# Substitutions in a minibinder against an Acinetobacter DUF2750 protein

The binder covers a surface made of an exposed strand edge, a neighboring patch of aromatic and aliphatic side chains, and several loops bearing polar groups. This surface belongs to a DUF2750 domain-containing protein from Acinetobacter gerneri. The 65-residue minibinder meets it with its second and third helices and a short strand near its C terminus. Every structure described here, and every gain, loss or absence of change, comes from computation rather than measurement.

Target sequence: MKNPYQRKTSAKSKKSQSILSPKDAYIQFLNKICHQACVYSIYNNGWTISTLVSGERAFPFWQSETLARLVLQGQWADFEIREISFKDLIERVLPYIKQQHISVALDISPDGKYLPSNADSLMIDLKRYLYLLKRTDPQLFSNQVLPEPRKLRINF

Starting binder sequence: MKKLPPEVLRPIIRRFARRYRRLGPEKGAPYYRRMYRFIKRYGSPEILAEFFRAAMKANSEQFKI

In silico complex, binder last:
Amino acid sequence: MKNPYQRKTSAKSKKSQSILSPKDAYIQFLNKICHQACVYSIYNNGWTISTLVSGERAFPFWQSETLARLVLQGQWADFEIREISFKDLIERVLPYIKQQHISVALDISPDGKYLPSNADSLMIDLKRYLYLLKRTDPQLFSNQVLPEPRKLRINF
Amino acid sequence: MKKLPPEVLRPIIRRFARRYRRLGPEKGAPYYRRMYRFIKRYGSPEILAEFFRAAMKANSEQFKI
């Protein structure tokens, strides 16, 4: 009992656990936007980029309009939730925010929590996830809504 | 824990937003953190969302891509 660095976790009772870890929440985000082939952000005469409390500039993305709406409730008459197609995300939005040194904030909640990311990491992870989907669900690529993963440029 | 009414909290949020904009995100971070704790303690989830939304707008910028 005198070694504070040897703690036992109560992981044995995790069978009924429904709380997603940050890693699992991130994978769920990737899965959702790949399957729906779009992501959501906020717009008011331009895409809105918010500065986080750390001083970091971040482009927000939400996996659903519903989640974005939770943050944008009330008197946001000047702001709208807009869909960004997966194609536009890959070909225009992520390259732009990388060039401008803007980071990424995923699924910002009303209490200000979010999944941190950046353009490089998100692009790499989307490409890897698309390779996985190409093997497991190849029909998702038959309608040309999702890009072929081999065509994604990582060094954009 | 007692919640304050919206007519008390919303003017506070508006004053916060004006000052936070002037300070900028770096100098304003301690002020944001104090106000976040206050609003979270005394406001409903709806009011907390209004506070966060005001903070986002105060130090936001718009980009055309």
């Amino acid at each position: 009992m005198k070694n504070p660095y040897q703690r036992k976790t109560s992981a044995k009772s995790k069978k009924s656990q429904s709380i997603l870890s940050p890693k699992d929440a991130y994978i769920q985000f990737l899965n959702k936007i790949c399957h729906q082939a779009c992501v959501y952000s906020i717009y008011n005469n331009g895409w809105t980029i918010s500065t986080l409390v750390s001083g970091e500039r971040a482009f927000p993305f939400w996996q659903s309009e519903t989640l974005a709406r939770l943050v944008l409730q009330g008197q946001w008459a000047d702001f709208e939730i807009r869909e960004i197609s997966f194609k536009d995300l890959i070909e225009r939005v992520l390259p732009y925010i990388k060039q401008q040194h803007i980071s990424v904030a995923l699924d910002i909640s009303p209490d200000g929590k979010y999944l941190p990311s950046n353009a490089d990491s998100l692009m790499i992870d989307l490409k890897r996830y698309l390779y996985l989907l190409k093997r497991t669900d190849p029909q998702l690529f038959s309608n040309q809504v999702l890009p072929e993963p081999r065509k994604l440029r990582i060094n954009f | 824990m007692k919640k304050l009414p919206p007519e008390v909290l919303r003017p506070i949020i508006r004053r916060f937003a004006r000052r936070y904009r002037r300070l900028g995100p770096e100098k304003g971070a301690p002020y944001y953190r104090r106000m976040y704790r206050f609003i979270k303690r005394y406001g409903s989830p709806e009011i907390l969302a209004e506070f966060f939304r005001a903070a986002m707008k105060a130090n936001s910028e718009q980009f055309k891509i």

Each variant introduces binder substitutions into the best design so far and is compared with that design.

## Phe52 to Glu and Ile65 to Gln

This pair of substitutions is computed to be unfavorable, and the variant cannot be placed reliably on the target. In the starting design, Phe52 rests against target Val71, Ile108 and Gly112, while Ile65 lies among target Trp47, Arg92, Val93 and Tyr96. Polar replacements probably suit these largely nonpolar surfaces poorly.

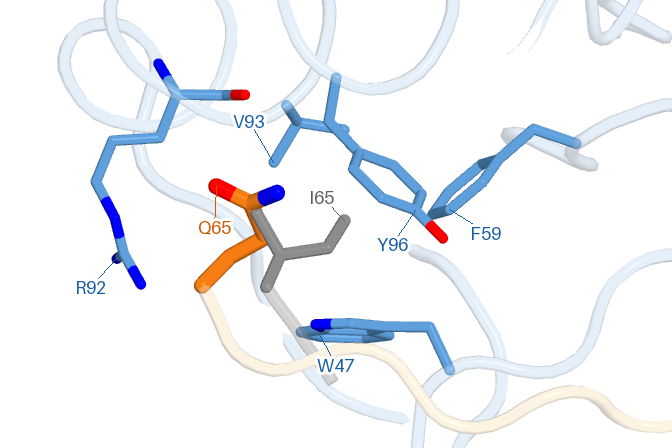
Ile65 to Gln, with the old side chain gray, the new one orange, and target Trp47, Phe59, Arg92, Val93 and Tyr96 blue. Each close-up shows one of several predicted models, with close polar atoms joined by dashes; only those that persist from model to model count as bonds in the text.

## Leu4 to Lys and Leu48 to Phe

Predicted affinity is much higher with Lys4 and Phe48, and both are carried forward. Loop position 4 makes no lasting target contact before or after. In the third helix, Phe48 lies against target Asp111 as leucine did. Nearby, binder Phe52 gains contact with target Pro110, and binder Arg53 adds hydrogen bonds to target Gln73 and the Leu70 backbone. The larger ring may seat the helix better, although its effect is not isolated.

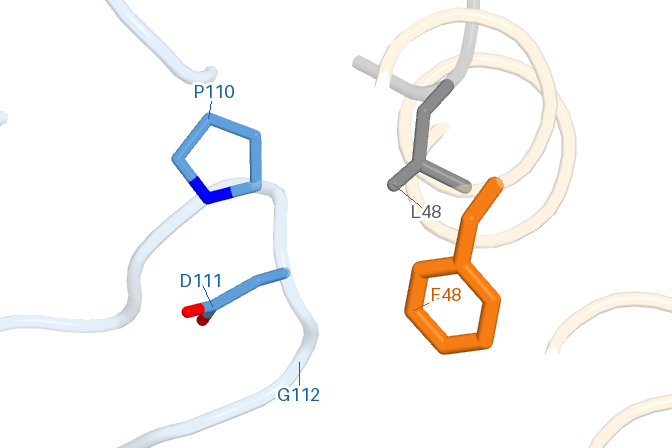
Leu48 to Phe beside target Pro110, Asp111 and Gly112.

## Phe48 to Pro and Ile65 to Ala

The variant with Pro48 and Ala65 scores far below the best design so far, and its binding mode is uncertain. Proline probably distorts the helix where Phe48 meets target Asp111, and alanine offers little to cover the target patch around Trp47 and Tyr96.

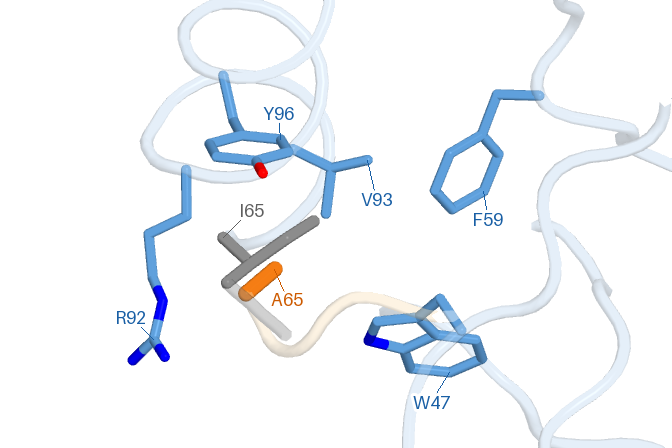
Ile65 to Ala, with target Trp47, Val93 and Tyr96.

## Phe48 to Leu and Glu61 to Ser

Restoring Leu48 while introducing Ser61 is computed to be strongly unfavorable, and no dependable complex emerges. In the binder strand, Glu61 pairs its backbone with target Ile49 and forms a salt bridge with target Arg57. Serine cannot supply that charge, and losing the ring at position 48 may add to the cost.

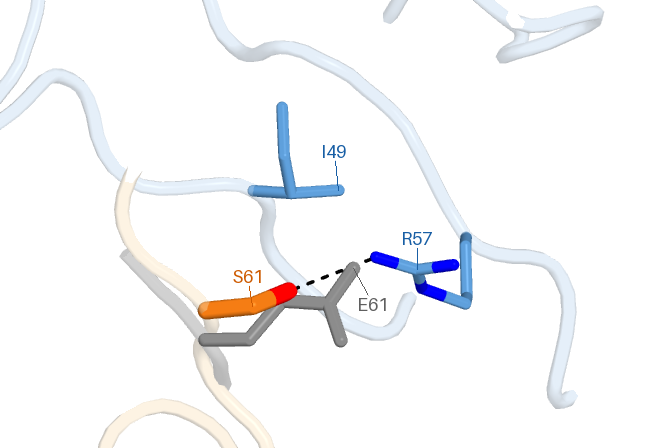
Glu61 to Ser beside target Ile49 and Arg57.

## Gln62 to Leu and Ile65 to Glu

With Leu62 and Glu65, predicted affinity is much lower and the binder has no well-defined placement. Leucine cannot reproduce the side-chain hydrogen bond from strand residue Gln62 to target Thr48. Glutamate would bring a charge to the target's hydrophobic patch, where shedding water is likely to be costly.

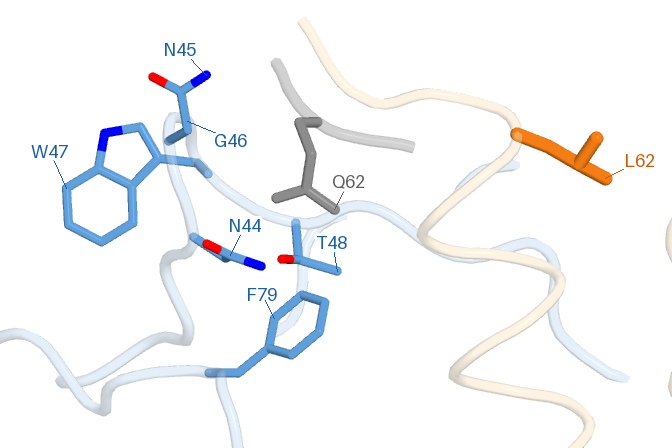
Gln62 to Leu, overlaid on the earlier design's pose, with target Gly46, Thr48 and Phe79.

## Arg33 to Val and Ile65 to Val

The double valine variant scores far below the best design so far and yields no trustworthy arrangement. Arg33, in the second helix, only grazes target Val53 and Ser54, so its contacts explain little. Valine may destabilize that helix, or be too short at position 65 to cover the patch.

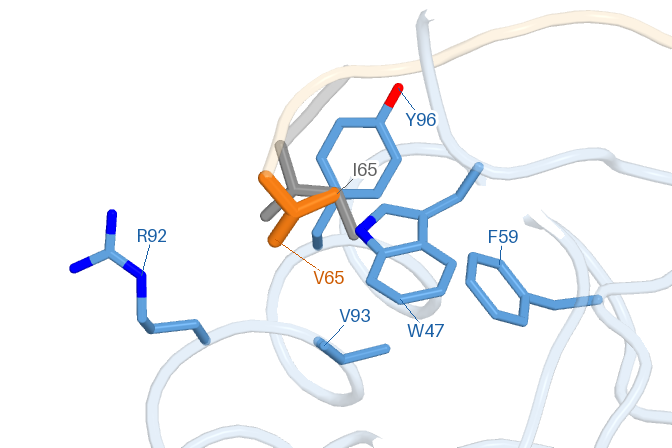
Ile65 to Val, with target Trp47, Val93 and Tyr96.

## Lys40 to Tyr and Lys64 to His

Replacing these lysines is computed to be highly unfavorable and leaves the complex unresolved. Lys40, in the second helix, has only marginal contact with target Asp111, whereas loop residue Lys64 hydrogen bonds to target Asn45. Losing that bond or the positive charges could be responsible.

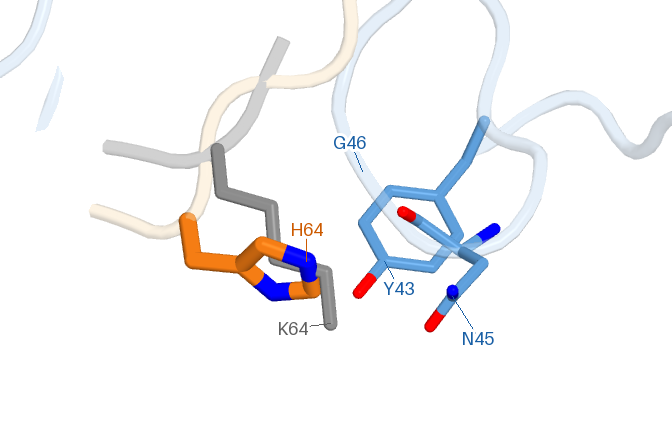
Lys64 to His near target Tyr43, Asn45 and Gly46.

## Phe52 to Asn and Ile65 to Leu

The variant with Asn52 and Leu65 scores above the best design so far and takes its place. Asn52 gives up contact with target Ile108 but hydrogen bonds to the backbone of target Pro110 and Asp111, which may compensate for the missing ring. Leu65 stays against target Trp47 and Tyr96, and binder Phe63 gains side-chain contact with that tryptophan. Either substitution could account for the gain.

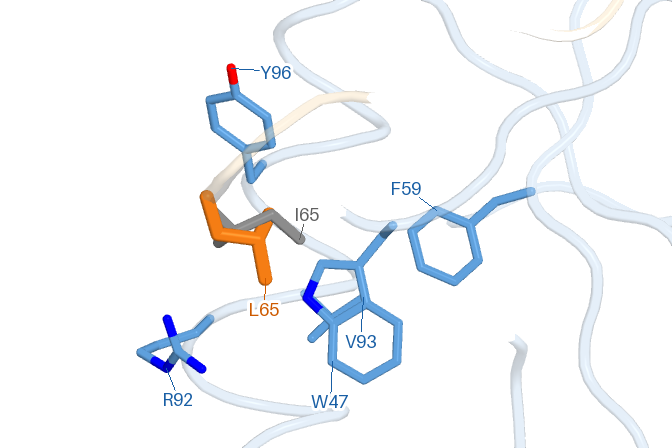
Ile65 to Leu, with target Trp47, Val93 and Tyr96.

## Ala29 to Tyr and Ser60 to Trp

Predicted affinity is far lower with Tyr29 and Trp60, and no credible binding geometry is found. Ala29, in the second helix, skims target Val53, and loop residue Ser60 sits against target Ser50. Large aromatic rings may not fit in place of these small side chains.

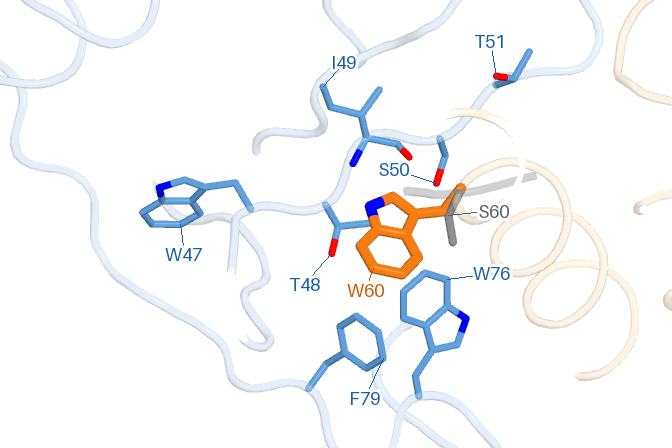
Ser60 to Trp, overlaid on the earlier design's pose, with target Ser50, Trp76 and Phe79.

## Gln62 to His and Phe63 to Ile

His62 and Ile63 leave predicted affinity about the same, and the variant is not adopted. Histidine preserves the hydrogen bond to target Thr48, though not those to the target Asn44 and Gly46 backbone. Ile63 keeps the backbone pairing with target Trp47 and contact with target Ile49, Phe59 and Tyr96. The strand appears to tolerate replacements that do similar jobs.

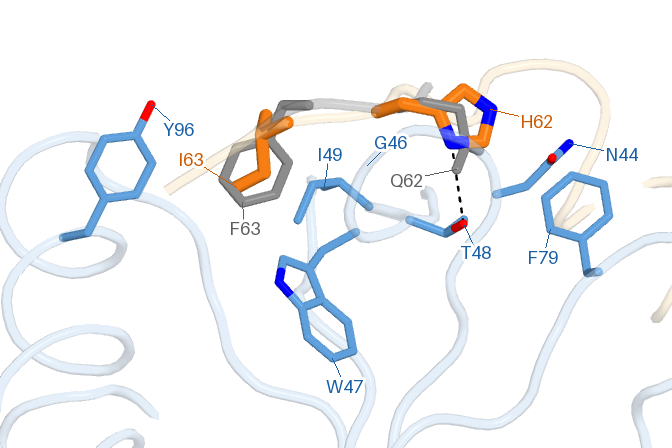
Gln62 to His and Phe63 to Ile along target Trp47, Thr48, Ile49 and Tyr96.

## Ala54 to Asn and Leu65 to Phe

This combination is computed to be roughly neutral and is not retained. In the third helix, Asn54 turns a faint contact with target Gln75 into a hydrogen bond. Phe65 extends its reach to target Phe59 and Val93, but binder Phe63 loses side-chain contact with target Trp47 and Phe59. The binder's rings may be competing for the same patch.

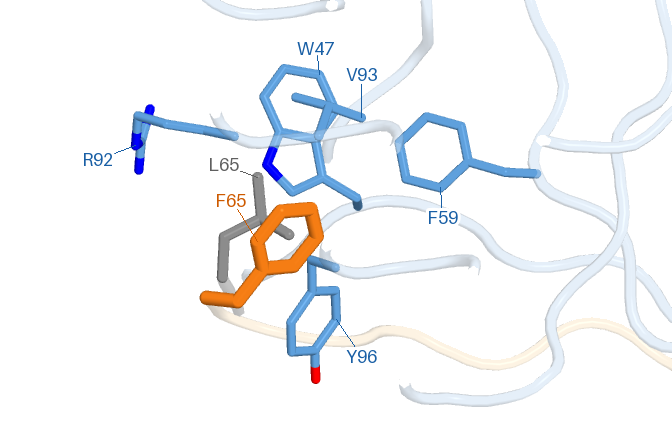
Leu65 to Phe among target Trp47, Phe59, Val93 and Tyr96.

## Met56 to Asn and Glu61 to Gly

The Asn56 and Gly61 variant scores far below the best design so far, with no reliable placement. Met56 reaches from the third helix to target Ser50, Trp76 and Ile108, a mostly nonpolar site that short, polar asparagine probably fills poorly. Glycine removes the salt bridge to target Arg57 and may loosen the binder strand.

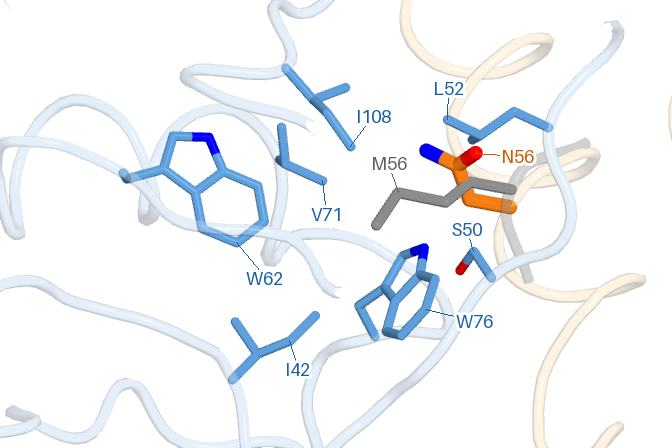
Met56 to Asn, overlaid on the earlier design's pose, with target Ser50, Trp76 and Ile108.

## Lys57 to Glu and Lys64 to Glu

Reversing both charges makes predicted affinity much lower, and the binder's position becomes uncertain. Lys57, in the third helix, lies along target Trp76 and Phe79 and hydrogen bonds to the target Gln75 backbone, while Lys64 engages target Asn45. Glutamate is shorter, cannot donate side-chain hydrogen bonds and is less suited to aromatic faces, any of which may matter.

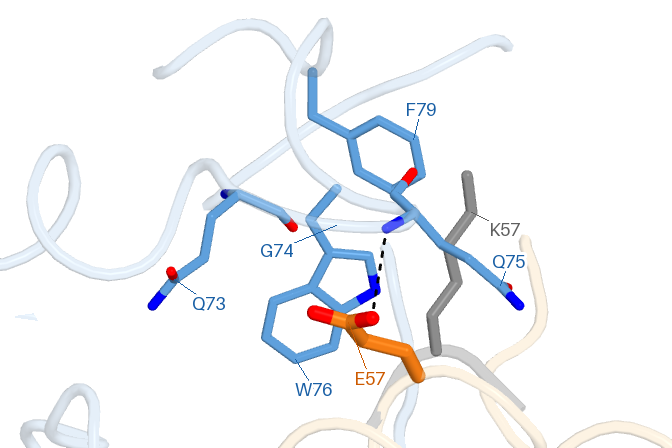
Lys57 to Glu near target Gln75, Trp76 and Phe79.

## Ala29 to Arg and Ala49 to Trp

Arg29 and Trp49 together are computed to be unfavorable. Arg29 gains a hydrogen bond to the target Ser54 backbone, and Trp49, in the third helix, touches target Asp111 as well as the Pro110 that alanine reaches. Binder Phe63 loses side-chain contact with target Trp47, but the contacts, mostly gains, do not readily explain the decline.

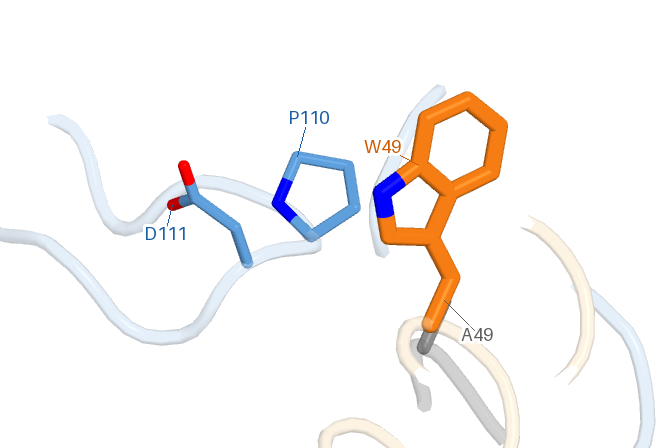
Ala49 to Trp beside target Pro110 and Asp111.

## Lys57 to Gln and Asn59 to Leu

Predicted affinity is far lower with Gln57 and Leu59. Gln57 adds hydrogen bonds to the target backbone but loses lysine's contact with target Phe79. At the helix end, Leu59 keeps the backbone pairing with target Thr51. Binder Tyr36 and Phe48 both disengage from target Asp111, suggesting that the helices shift at a net cost.

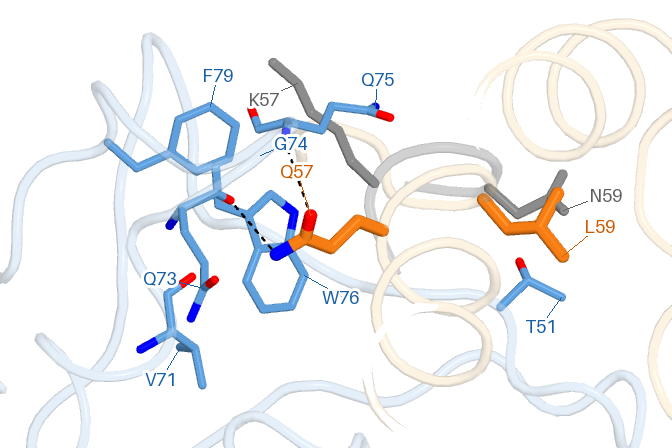
Lys57 to Gln and Asn59 to Leu, with target Thr51, Gln75, Trp76 and Phe79.

## Phe48 to Leu and Glu61 to Ser, alongside Asn52 and Leu65

In this newer background, the pair again scores far below the best design so far. Here the complex can be interpreted: Leu48 has no persistent target contact, and Ser61 loses both the salt bridge to target Arg57 and the backbone pairing with target Ile49. The helix and the strand both appear to loosen.

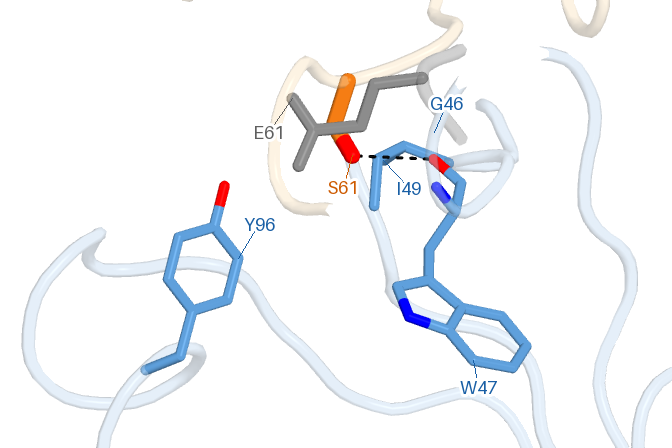
Glu61 to Ser, with the old binder overlaid on the new pose, near target Trp47 and Ile49.

## Asn52 to Phe and Phe63 to Ile

Restoring Phe52 while introducing Ile63 is computed to be strongly favorable, and both are kept. Phe52 exchanges asparagine's hydrogen bonds for nonpolar contact with target Ile108, Pro110 and Gly112, while Ile63 retains the partners of the ring it replaces. In the second helix, binder Tyr32 gains contact with target Leu52, and binder Arg33 and Tyr36 with target Val53. Since Ile63 is about neutral when paired with His62, Phe52 may contribute more, but no variant tests either alone.

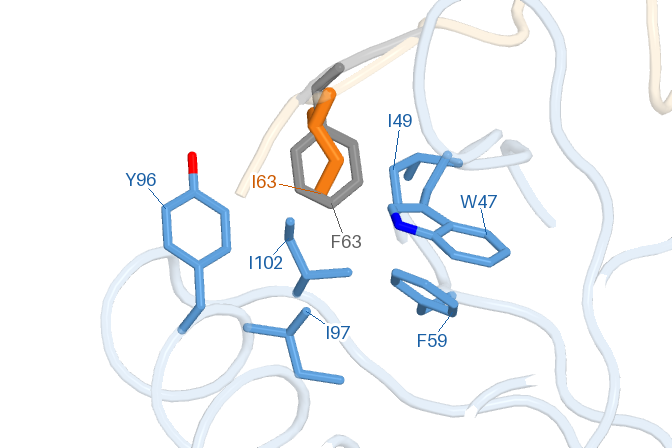
Phe63 to Ile among target Trp47, Ile49, Phe59 and Tyr96.

## Glu61 to Asp and Leu65 to Pro

With Asp61 and Pro65, predicted affinity is much lower and no convincing complex forms. Aspartate keeps the charge but may fall short of target Arg57. Proline constrains the backbone and probably cannot match leucine's coverage of target Trp47, Val93 and Tyr96.

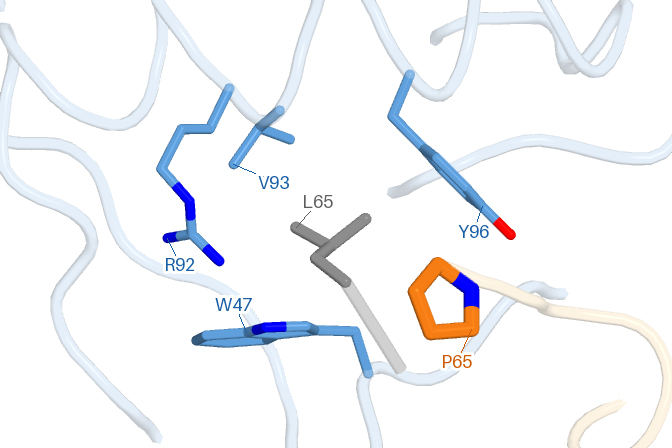
Leu65 to Pro, overlaid on the earlier design's pose, with target Trp47, Arg92, Val93 and Tyr96.

## The resulting design and the target's preferences

The best design overall differs from the start by Leu4 to Lys, Leu48 to Phe, Phe63 to Ile and Ile65 to Leu. Its predicted affinity is far higher, and its interface is modelled with confidence.

Final binder sequence: MKKKPPEVLRPIIRRFARRYRRLGPEKGAPYYRRMYRFIKRYGSPEIFAEFFRAAMKANSEQIKL

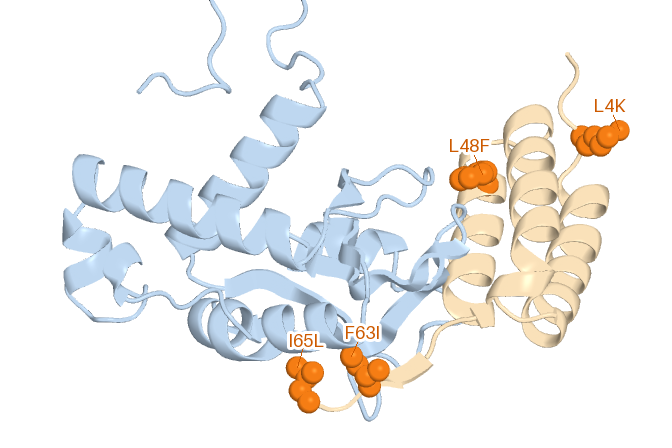
The whole final complex, with the target pale blue, the binder pale orange and side chains that differ from the start as orange spheres.

Because the substitutions come in pairs, preferences at single positions remain inferences. The predictions favor a binder strand paired with target Trp47 and Ile49, carrying glutamate at 61 for target Arg57 and a hydrogen-bonding side chain at 62 for target Thr48. For the patch around target Trp47 and Tyr96, they favor substantial hydrophobic residues: isoleucine or phenylalanine at 63, and leucine, isoleucine or phenylalanine at 65.

On the third helix, they favor Phe48 and Phe52 against the target loop from Ile108 to Gly112, with binder Met56 and Lys57 beside target Trp76. They disfavor variants that put a small, polar or proline residue at 65, shorten Glu61, replace Lys57 or Lys64, or add bulk at 29 together with 49 or 60. Extra hydrogen bonds alone do not ensure higher predicted affinity, which appears to depend on keeping the helices and strand seated together.